Biochemist: The target is bacterial ribosome-binding factor A, which helps the small ribosomal subunit mature.

Its sequence: MTRRTERINDLIREELSELLRRSVKDPRLQNFVTVTEVEVSPDLRYAKVFISVLGSEEEKHDVFKALESAGGFLRHELGERLGLRRIPELNFRRDDTMERADRIMRLLKQVNAGGDQGTTDEEPGEGTPEA

The starting binder, an antibody Fv: VH: EVQLVQSGAEVKKPGESLKISCKGSGYNFTRFLIGWVRQMPGKGLEWMGDIQPFIEEITYSEKFKVQVTISADKSISTAYLQWSSLKASDTAMYYCARNAQVGGGRTALGFAYWGQGTLVTVSS VL: DIVMTQTPLSLSVTPGQPASISCRSSQSLVNEYGYSYLHWYLQKPGQSPQLLIYKVSNRYSGVPDRFSGSGSGTDFTLKISRVEAEDVGVYYCSQYNPDSDTFGQGTKVEIK

Backbone model:
């Protein structure tokens, strides 16, 4: 990862987060959606955009469907905001890391409060996307 | 307030090098394109290229890309236009310009802020 | 590259009368999202250019409402509903795309 790529990743993450929060009027995208990470390809042709969605599986599905539908609009708006002549194509990826961390914190809280619980019936954190 | 202040007029001979500057103030220098526009005496405007100073992405007009170098120094909020070997045909007014911002920091909306221009005269 | 052609190249107008400037591009300026980045500038005598209209029809901040832009595809128009003495200068259209900017040749507007 080069310094240029790192700067572009951060720039896109910040501006896309703001765009989703304040400028997109789709109710599916306004709450419980976080841009967690952006990875731009070395040739700057596309960007992986990792999205954390807090909600049921059905709600998560609806959010990603909305993101895919809005992809062109979001890319266009992002280009107008960043002062870049070329904006990578956006590829939205699911990031369950925040839910996984929250679940782990609840389990740690239960262990501390109950002392010796002995159960680790935790759903797998499968679905956390690779970088 | 947004200001672009260019370096002063230059009188040069063919073959000499030259670097002219454009200092931006009153805004976040790294968030906007700085473009360079040539105007030959009695002629129209010609876009030469621009730079995004944060990522140092430079776009040149095909006409100018082998003739000039565009650069920036973020630490002093300054963009540059540079020739390694001037020709008499480089005699012109050179403007720097920053792209527009309307709501939300939109930047692809034309050049809203312009420097005062730098007159470059190349003659023997 | 996209060529921008303005007509007329010179225009002499009686004060208070309308003026119209045409700008034609060599290819459609409609991008994949349906927008056209077509802008209009005025360069008053002895001054730097100033932005008048962006994205075909949007007046930039501080621009009087007697200026309006319209058009689509390859054909665009700047109109001044009532020309005033301060409107004298050279008007330029321009286009933006990811690879380049291109200016028209300019239209000189004078008061008769």
């Amino acid at each position: 990862m080069t310094r240029r790529t790192e700067r572009i990743n951060d720039l896109i993450r910040e501006e896309l987060s703001e765009l989703l929060r304040r400028s997109v009027k789709d109710p599916r995208l306004q709450n419980f959606v976080t841009v967690t990470e952006v990875e731009v390809s070395p040739d700057l042709r596309y960007a992986k955009v990792f999205i954390s969605v807090l909600g049921s599986e059905e709600e998560k599905h609806d959010v990603f469907k909305a993101l895919e539908s809005a992809g062109g609009f979001l890319r266009h708006e992002l280009g107008e905001r960043l002062g870049l002549r070329r904006i990578p194509e956006l590829n939205f990826r699911r990031d369950d890391t925040m839910e996984r961390a929250d679940r782990i914190m609840r389990l740690l809280k239960q262990v501390n409060a109950g002392g010796d619980q002995g159960t680790t019936d935790e759903e797998p954190g499968e679905g956390t996307p690779e970088a | 307030e947004v200001q672009l202040v260019q370096s002063g007029a230059e009188v040069k001979k063919p073959g000499e090098s030259l670097k002219i500057s454009c200092k931006g103030s009153g805004y976040n220098f790294t968030r906007f394109l700085i473009g360079w526009v040539r105007q030959m005496p009695g002629k129209g405007l010609e876009w030469m290229g621009d730079i995004q100073p944060f990522i140092e992405e430079i776009t040149y007009s095909e006409k100018f890309k082998v003739q000039v170098t565009i650069s920036a120094d973020k630490s002093i909020s300054t963009a540059y236009l540079q020739w390694s070997s001037l020709k008499a045909s480089d005699t012109a007014m050179y403007y720097c310009a920053r792209n527009a911002q309307v709501g939300g920091g939109r930047t692809a909306l034309g050049f809203a802020y312009w420097g005062q221009g730098t007159l470059v005269t190349v003659s023997s | 590259d996209i060529v921008m052609t303005q007509t007329p190249l010179s225009l002499s107008v009686t004060p208070g009368q309308p003026a119209s400037i045409s700008c034609r591009s060599s290819q459609s300026l409609v991008n994949e999202y349906g927008y056209s980045y077509l802008h209009w500038y005025l360069q008053k005598p002895g001054q730097s250019p100033q932005l008048l209209i962006y994205k075909v029809s949007n007046r930039y901040s501080g621009v009087p409402d007697r200026f309006s832009g319209s058009g689509s595809g390859t054909d665009f128009t700047l109109k001044i509903s009532r020309v005033e003495a301060e409107d004298v200068g050279v008007y330029y259209c321009s286009q933006y795309n990811p690879d380049s900017d291109t200016f028209g040749q300019g239209t000189k507007v004078e008061i008769k």

What does the site look like?

Structural biologist: It spans helical stretches around target Arg7 and Glu80, plus the loop from Leu82 to Arg86. Every structure and effect on binding here is computed rather than measured. I label antibody residues heavy or light, numbered sequentially along each chain.

Biochemist: Which direction does affinity move with arginine in place of heavy Gln52 and methionine in place of heavy Ile55?

Structural biologist: Downward, in the prediction. Heavy Gln52 rests against target Leu84, and heavy Ile55 against target Arg7, Ile8 and Leu84. Longer side chains may crowd this patch, but the variant cannot be placed reliably, and neither replacement can be singled out. The start remains the working design.

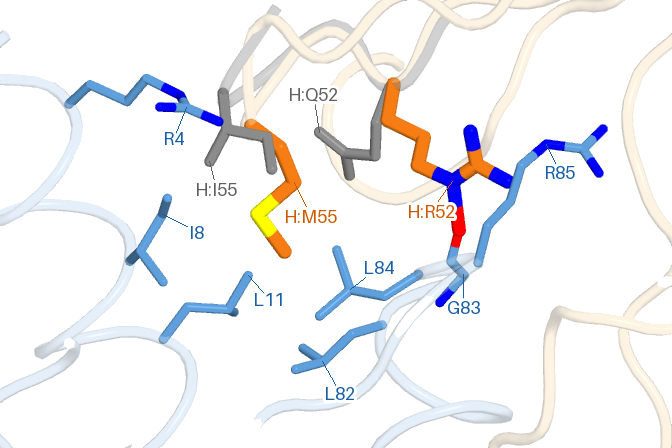
Arginine in place of heavy Gln52 and methionine in place of heavy Ile55, with old side chains gray, new ones orange and target residues, including Ile8 and Leu84, blue. Here and below, any dashes link polar atoms that lie close in one sampled model; only those that persist from model to model count as bonds in the text.

Biochemist: Quick check on alanine in place of light Pro98 and serine in place of light Asp99: gain, loss, or wash?

Structural biologist: A predicted loss. Both original residues hold target Arg86, the proline by packing and the aspartate through a salt bridge. The new geometry is uncertain, though serine has no charge to pair with arginine.

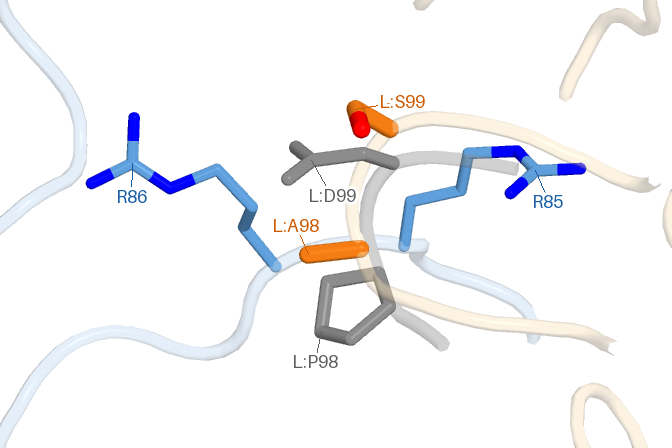
Alanine in place of light Pro98 and serine in place of light Asp99, with target Arg85 and Arg86.

Biochemist: Does glutamine in place of heavy Glu57 bring about stronger binding?

Structural biologist: No, predicted binding roughly matches the working design. The glutamate only grazes target Arg4, Leu84 and Arg85, whereas glutamine hydrogen-bonds to the backbone of target Arg85 and Arg86. Those bonds bring no evident benefit, and glutamate stays.

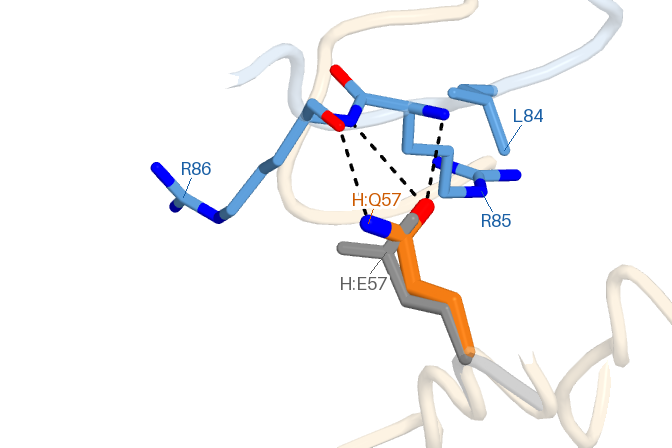
Glutamine in place of heavy Glu57, with the old binder laid onto the new pose beside target Leu84, Arg85 and Arg86.

Biochemist: Does serine in place of heavy Arg31, with proline in place of light Asn97, weaken or strengthen the association?

Structural biologist: Weakens it, as modelled. Heavy Arg31 lies against target Leu11 and pairs with target Glu15, while the backbone of light Asn97 hydrogen-bonds to target Arg85. Serine gives up the charge and proline may distort the light-chain loop, but without a dependable structure or separate trials, either could be responsible.

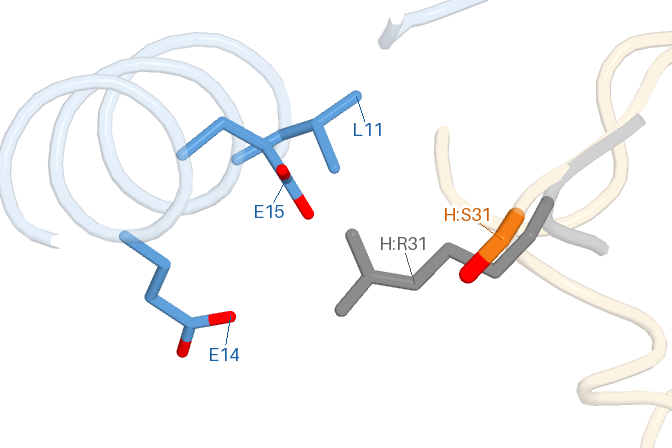
Serine in place of heavy Arg31, with target Leu11, Glu14 and Glu15.

Biochemist: Judge valine in place of heavy Ile55 together with lysine in place of heavy Leu109: does binding drop?

Structural biologist: No, predicted binding climbs, and both enter the working design. Valine keeps isoleucine's contact with target Ile8, gives up Arg7 and Leu84, and hydrogen-bonds through its backbone to target Arg4. Heavy Leu109 hardly reaches target Glu80, whereas lysine bonds to the backbone of target Gly79 and Leu84. An amino group suits exposed backbone carbonyls, though this trial cannot apportion the credit.

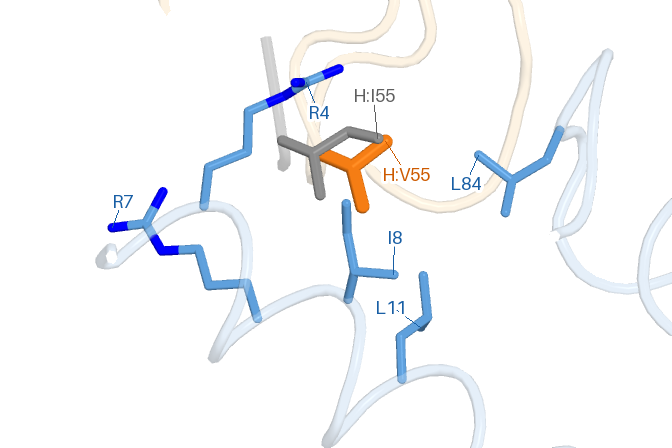
Valine in place of heavy Ile55, with target Arg4, Arg7, Ile8 and Leu84.

Biochemist: Which way does affinity move with tryptophan in place of heavy Val55?

Structural biologist: Sharply downward, by the prediction. Valine sits against target Ile8, with its backbone bonded to target Arg4. No trustworthy arrangement emerges for tryptophan; its double ring is probably too bulky for the space beside that helix.

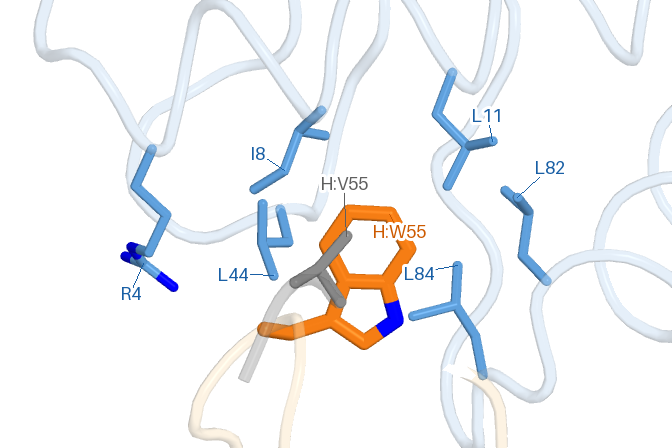
Tryptophan in place of heavy Val55, with target Arg4, Ile8, Leu11 and Leu84.

Biochemist: Glutamate in place of both heavy Asp50 and heavy Phe54: gain, loss, or wash?

Structural biologist: A computed loss. Heavy Glu50 keeps the salt bridge to target Arg85 and adds packing, and the backbone of light Pro98 gains a bond to that arginine. But heavy Phe54 covers target Arg7 and Leu11, while glutamate merely brushes Arg7. Losing the ring is a plausible cause, though it is not tested alone.

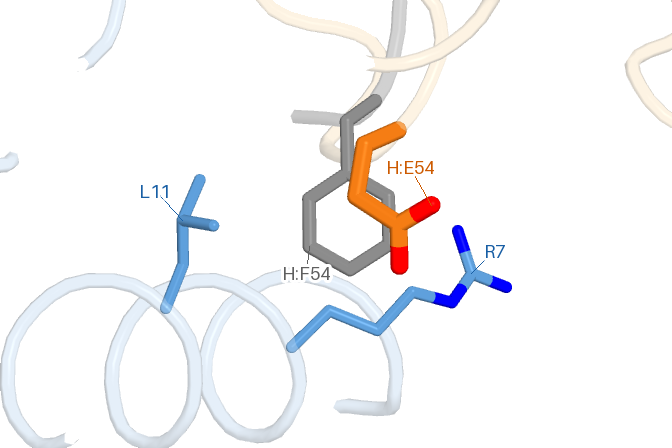
Glutamate in place of heavy Phe54, with target Arg7 and Leu11.

Biochemist: Does asparagine in place of light Tyr96 give stronger binding than the working design?

Structural biologist: No, binding is predicted to weaken greatly. The tyrosine lies against target Arg85, and aromatic rings suit arginine's flat, charged end. Asparagine presumably cannot supply that surface, although the variant's own contacts are unresolved.

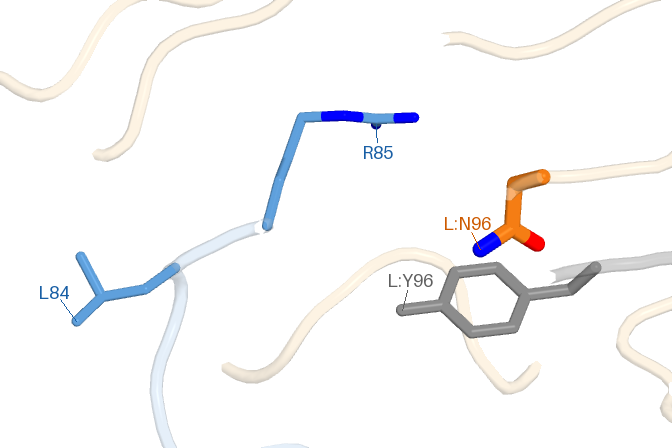
Asparagine in place of light Tyr96, with target Leu84 and Arg85.

Biochemist: Does arginine in place of heavy Gly104 weaken or strengthen the association?

Structural biologist: Neither, in the model, so glycine stays. Both residues hydrogen-bond to target Arg81 through their own backbone, and the added side chain finds no partner, which may explain the indifference.

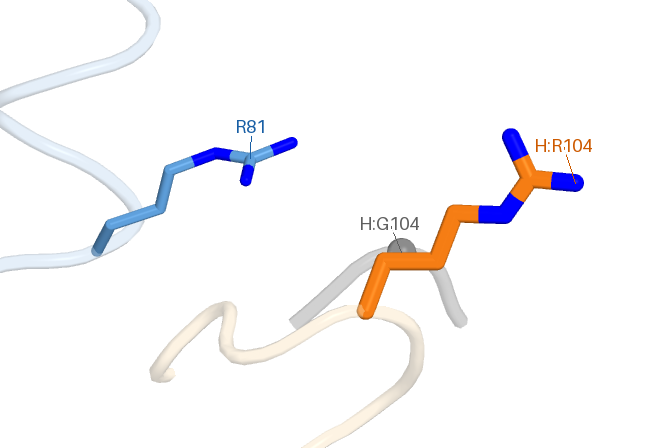
Arginine in place of heavy Gly104, with target Arg81.

Biochemist: Judge tyrosine in place of heavy Phe54: does binding drop?

Structural biologist: No, it is predicted to climb, and tyrosine is carried forward. Phenylalanine touches target Arg7 and Leu11; tyrosine leans on Arg7 and bonds to it through its own backbone. Meanwhile heavy Lys109 loses its bond to target Leu84. The new hydroxyl has no evident partner, so the contacts do not fully explain the gain.

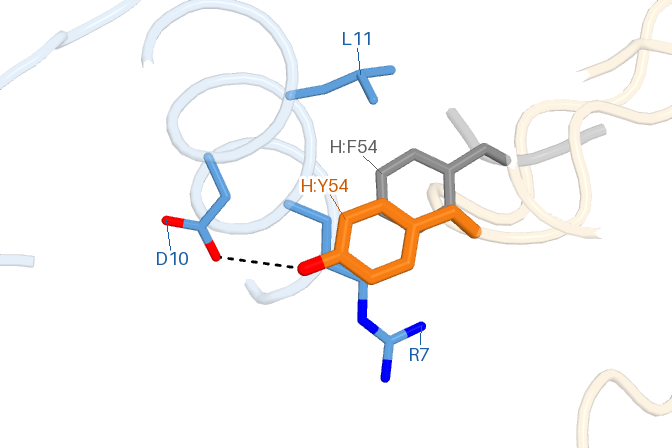
Tyrosine in place of heavy Phe54, with target Arg7, Asp10 and Leu11.

Biochemist: Where does affinity go with arginine in place of heavy Leu33?

Structural biologist: Upward, as computed, and arginine joins the working design. Leucine simply rests on target Gly83. Arginine keeps that contact, hydrogen-bonds to the glycine's backbone and lies against target Arg85, while heavy Arg31 regains contact with target Leu11. These additions apparently outweigh the cost of bringing positive charges together.

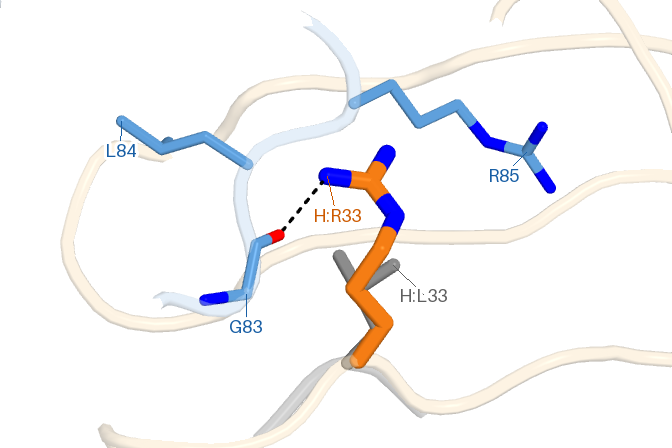
Arginine in place of heavy Leu33, with target Gly83, Leu84 and Arg85.

Biochemist: Quick check on lysine in place of heavy Arg106: gain, loss, or wash?

Structural biologist: A predicted wash, so arginine stays. Either residue forms a salt bridge with target Glu77 and lies along target Glu80 and Arg81, close to the latter's like charge. They seem interchangeable here.

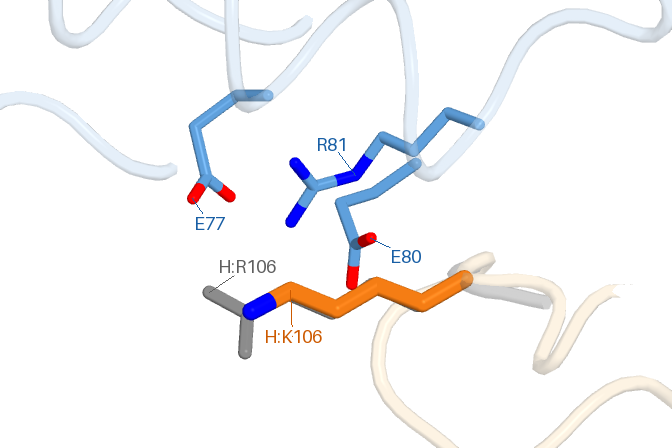
Lysine in place of heavy Arg106, with target Glu77, Glu80 and Arg81.

Biochemist: Does aspartate in place of light Tyr33 bring about stronger binding?

Structural biologist: No, modelled binding weakens. Aspartate keeps tyrosine's contact with target His76 and adds a hydrogen bond, but puts negative charge near target Glu80. Light Tyr35 also loses its hydrogen bonds to both those residues. Repulsion and the disturbed neighbor probably cost more than the new bond returns.

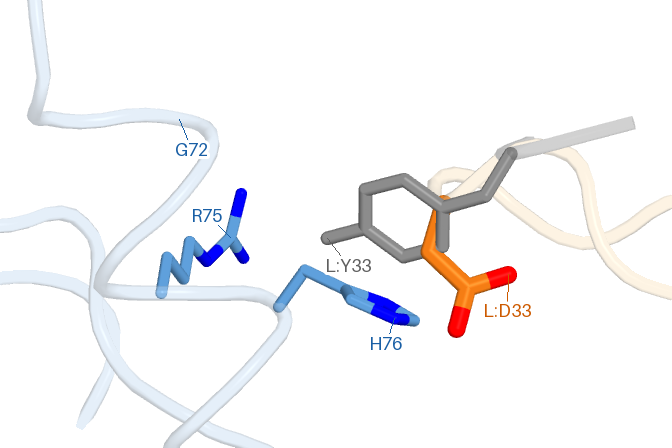
Aspartate in place of light Tyr33, with target Gly72, Arg75 and His76.

Biochemist: Does histidine in place of heavy Arg106 weaken or strengthen the association?

Structural biologist: It is expected to do neither, and arginine again stays. The salt bridge to target Glu77 becomes a hydrogen bond and packing against target Glu80 persists, while both contact and like-charge proximity with target Arg81 disappear. Heavy Glu57 and Lys109 pick up contacts with target Leu84, and light Tyr37 with target Glu80. The changes may simply cancel.

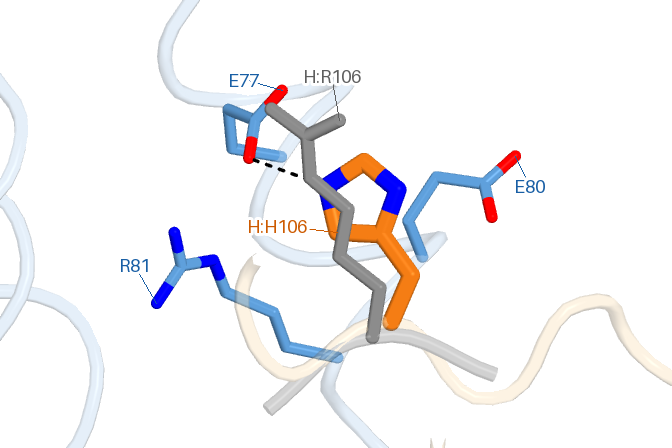
Histidine in place of heavy Arg106, with target Glu77, Glu80 and Arg81.

Biochemist: Judge glutamine in place of heavy Arg33: does binding drop?

Structural biologist: Yes, in the prediction it drops. Like the earlier leucine, glutamine touches target Gly83 without bonding to its backbone or lying against target Arg85, which suggests that those contacts give arginine its advantage. New packing between light Pro98 and target Arg85 does not appear to compensate.

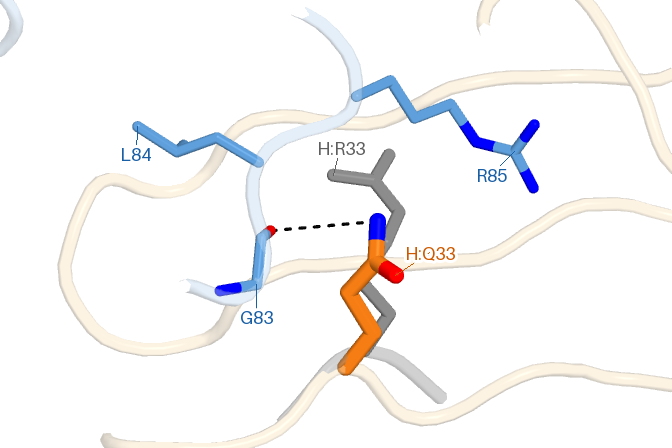
Glutamine in place of heavy Arg33, with target Gly83, Leu84 and Arg85.

Biochemist: Which direction does affinity move with arginine in place of light Tyr96?

Structural biologist: Downward, as modelled. The ring against target Arg85 gives way to a nearby positive charge, probably repulsive and lacking the offsetting contacts of heavy Arg33. Other contacts shift too: heavy Arg106 trades target Glu77 for Glu15, and heavy Gly104 loses its bond to target Arg81.

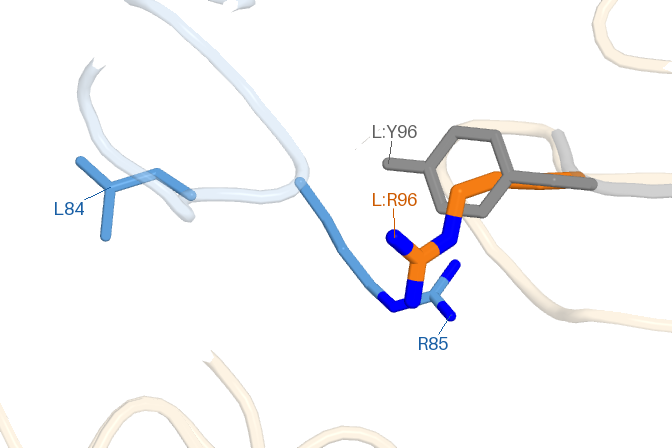
Arginine in place of light Tyr96, with target Leu84 and Arg85.

Biochemist: Which design comes out best overall?

Structural biologist: The one carrying heavy Arg33, Tyr54, Val55 and Lys109, with the light chain unchanged. Its predicted binding is far better than the start's, and its interface is modelled with moderate confidence.

Its sequence: VH: EVQLVQSGAEVKKPGESLKISCKGSGYNFTRFRIGWVRQMPGKGLEWMGDIQPYVEEITYSEKFKVQVTISADKSISTAYLQWSSLKASDTAMYYCARNAQVGGGRTAKGFAYWGQGTLVTVSS VL: DIVMTQTPLSLSVTPGQPASISCRSSQSLVNEYGYSYLHWYLQKPGQSPQLLIYKVSNRYSGVPDRFSGSGSGTDFTLKISRVEAEDVGVYYCSQYNPDSDTFGQGTKVEIK

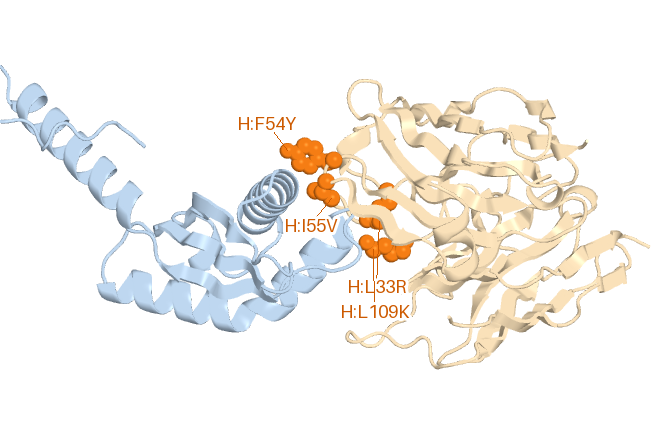
The whole final complex, with the target pale blue, the binder pale orange and side chains that differ from the start as orange spheres.

Biochemist: So what does this target want from a binder?

Structural biologist: The predictions favor surrounding target Arg85 with rings and acids: light Tyr96 and heavy Trp47 for packing, heavy Asp50 and light Asp101 for salt bridges. Of these, only the tyrosine is tested alone. They also favor long hydrogen-bond donors reaching the target backbone, with heavy Arg33 at Gly83 and possibly heavy Lys109 at Gly79.

Against target Arg7, Ile8 and Leu11, they favor tyrosine at heavy 54 and a compact hydrophobic residue at heavy 55, though valine's benefit is not separated from that of heavy Lys109. Light Tyr33, Tyr35 and Tyr37 cover target His76 and Glu80. Heavy Arg31 and light Asp99, paired with target Glu15 and Arg86 respectively, look worth keeping, on the evidence of double replacements only. Heavy 57, 104 and 106 tolerate the alternatives tried.

The predictions argue against great bulk at heavy 55, an acid at light 33 near target Glu80, and losing the ring at light 96.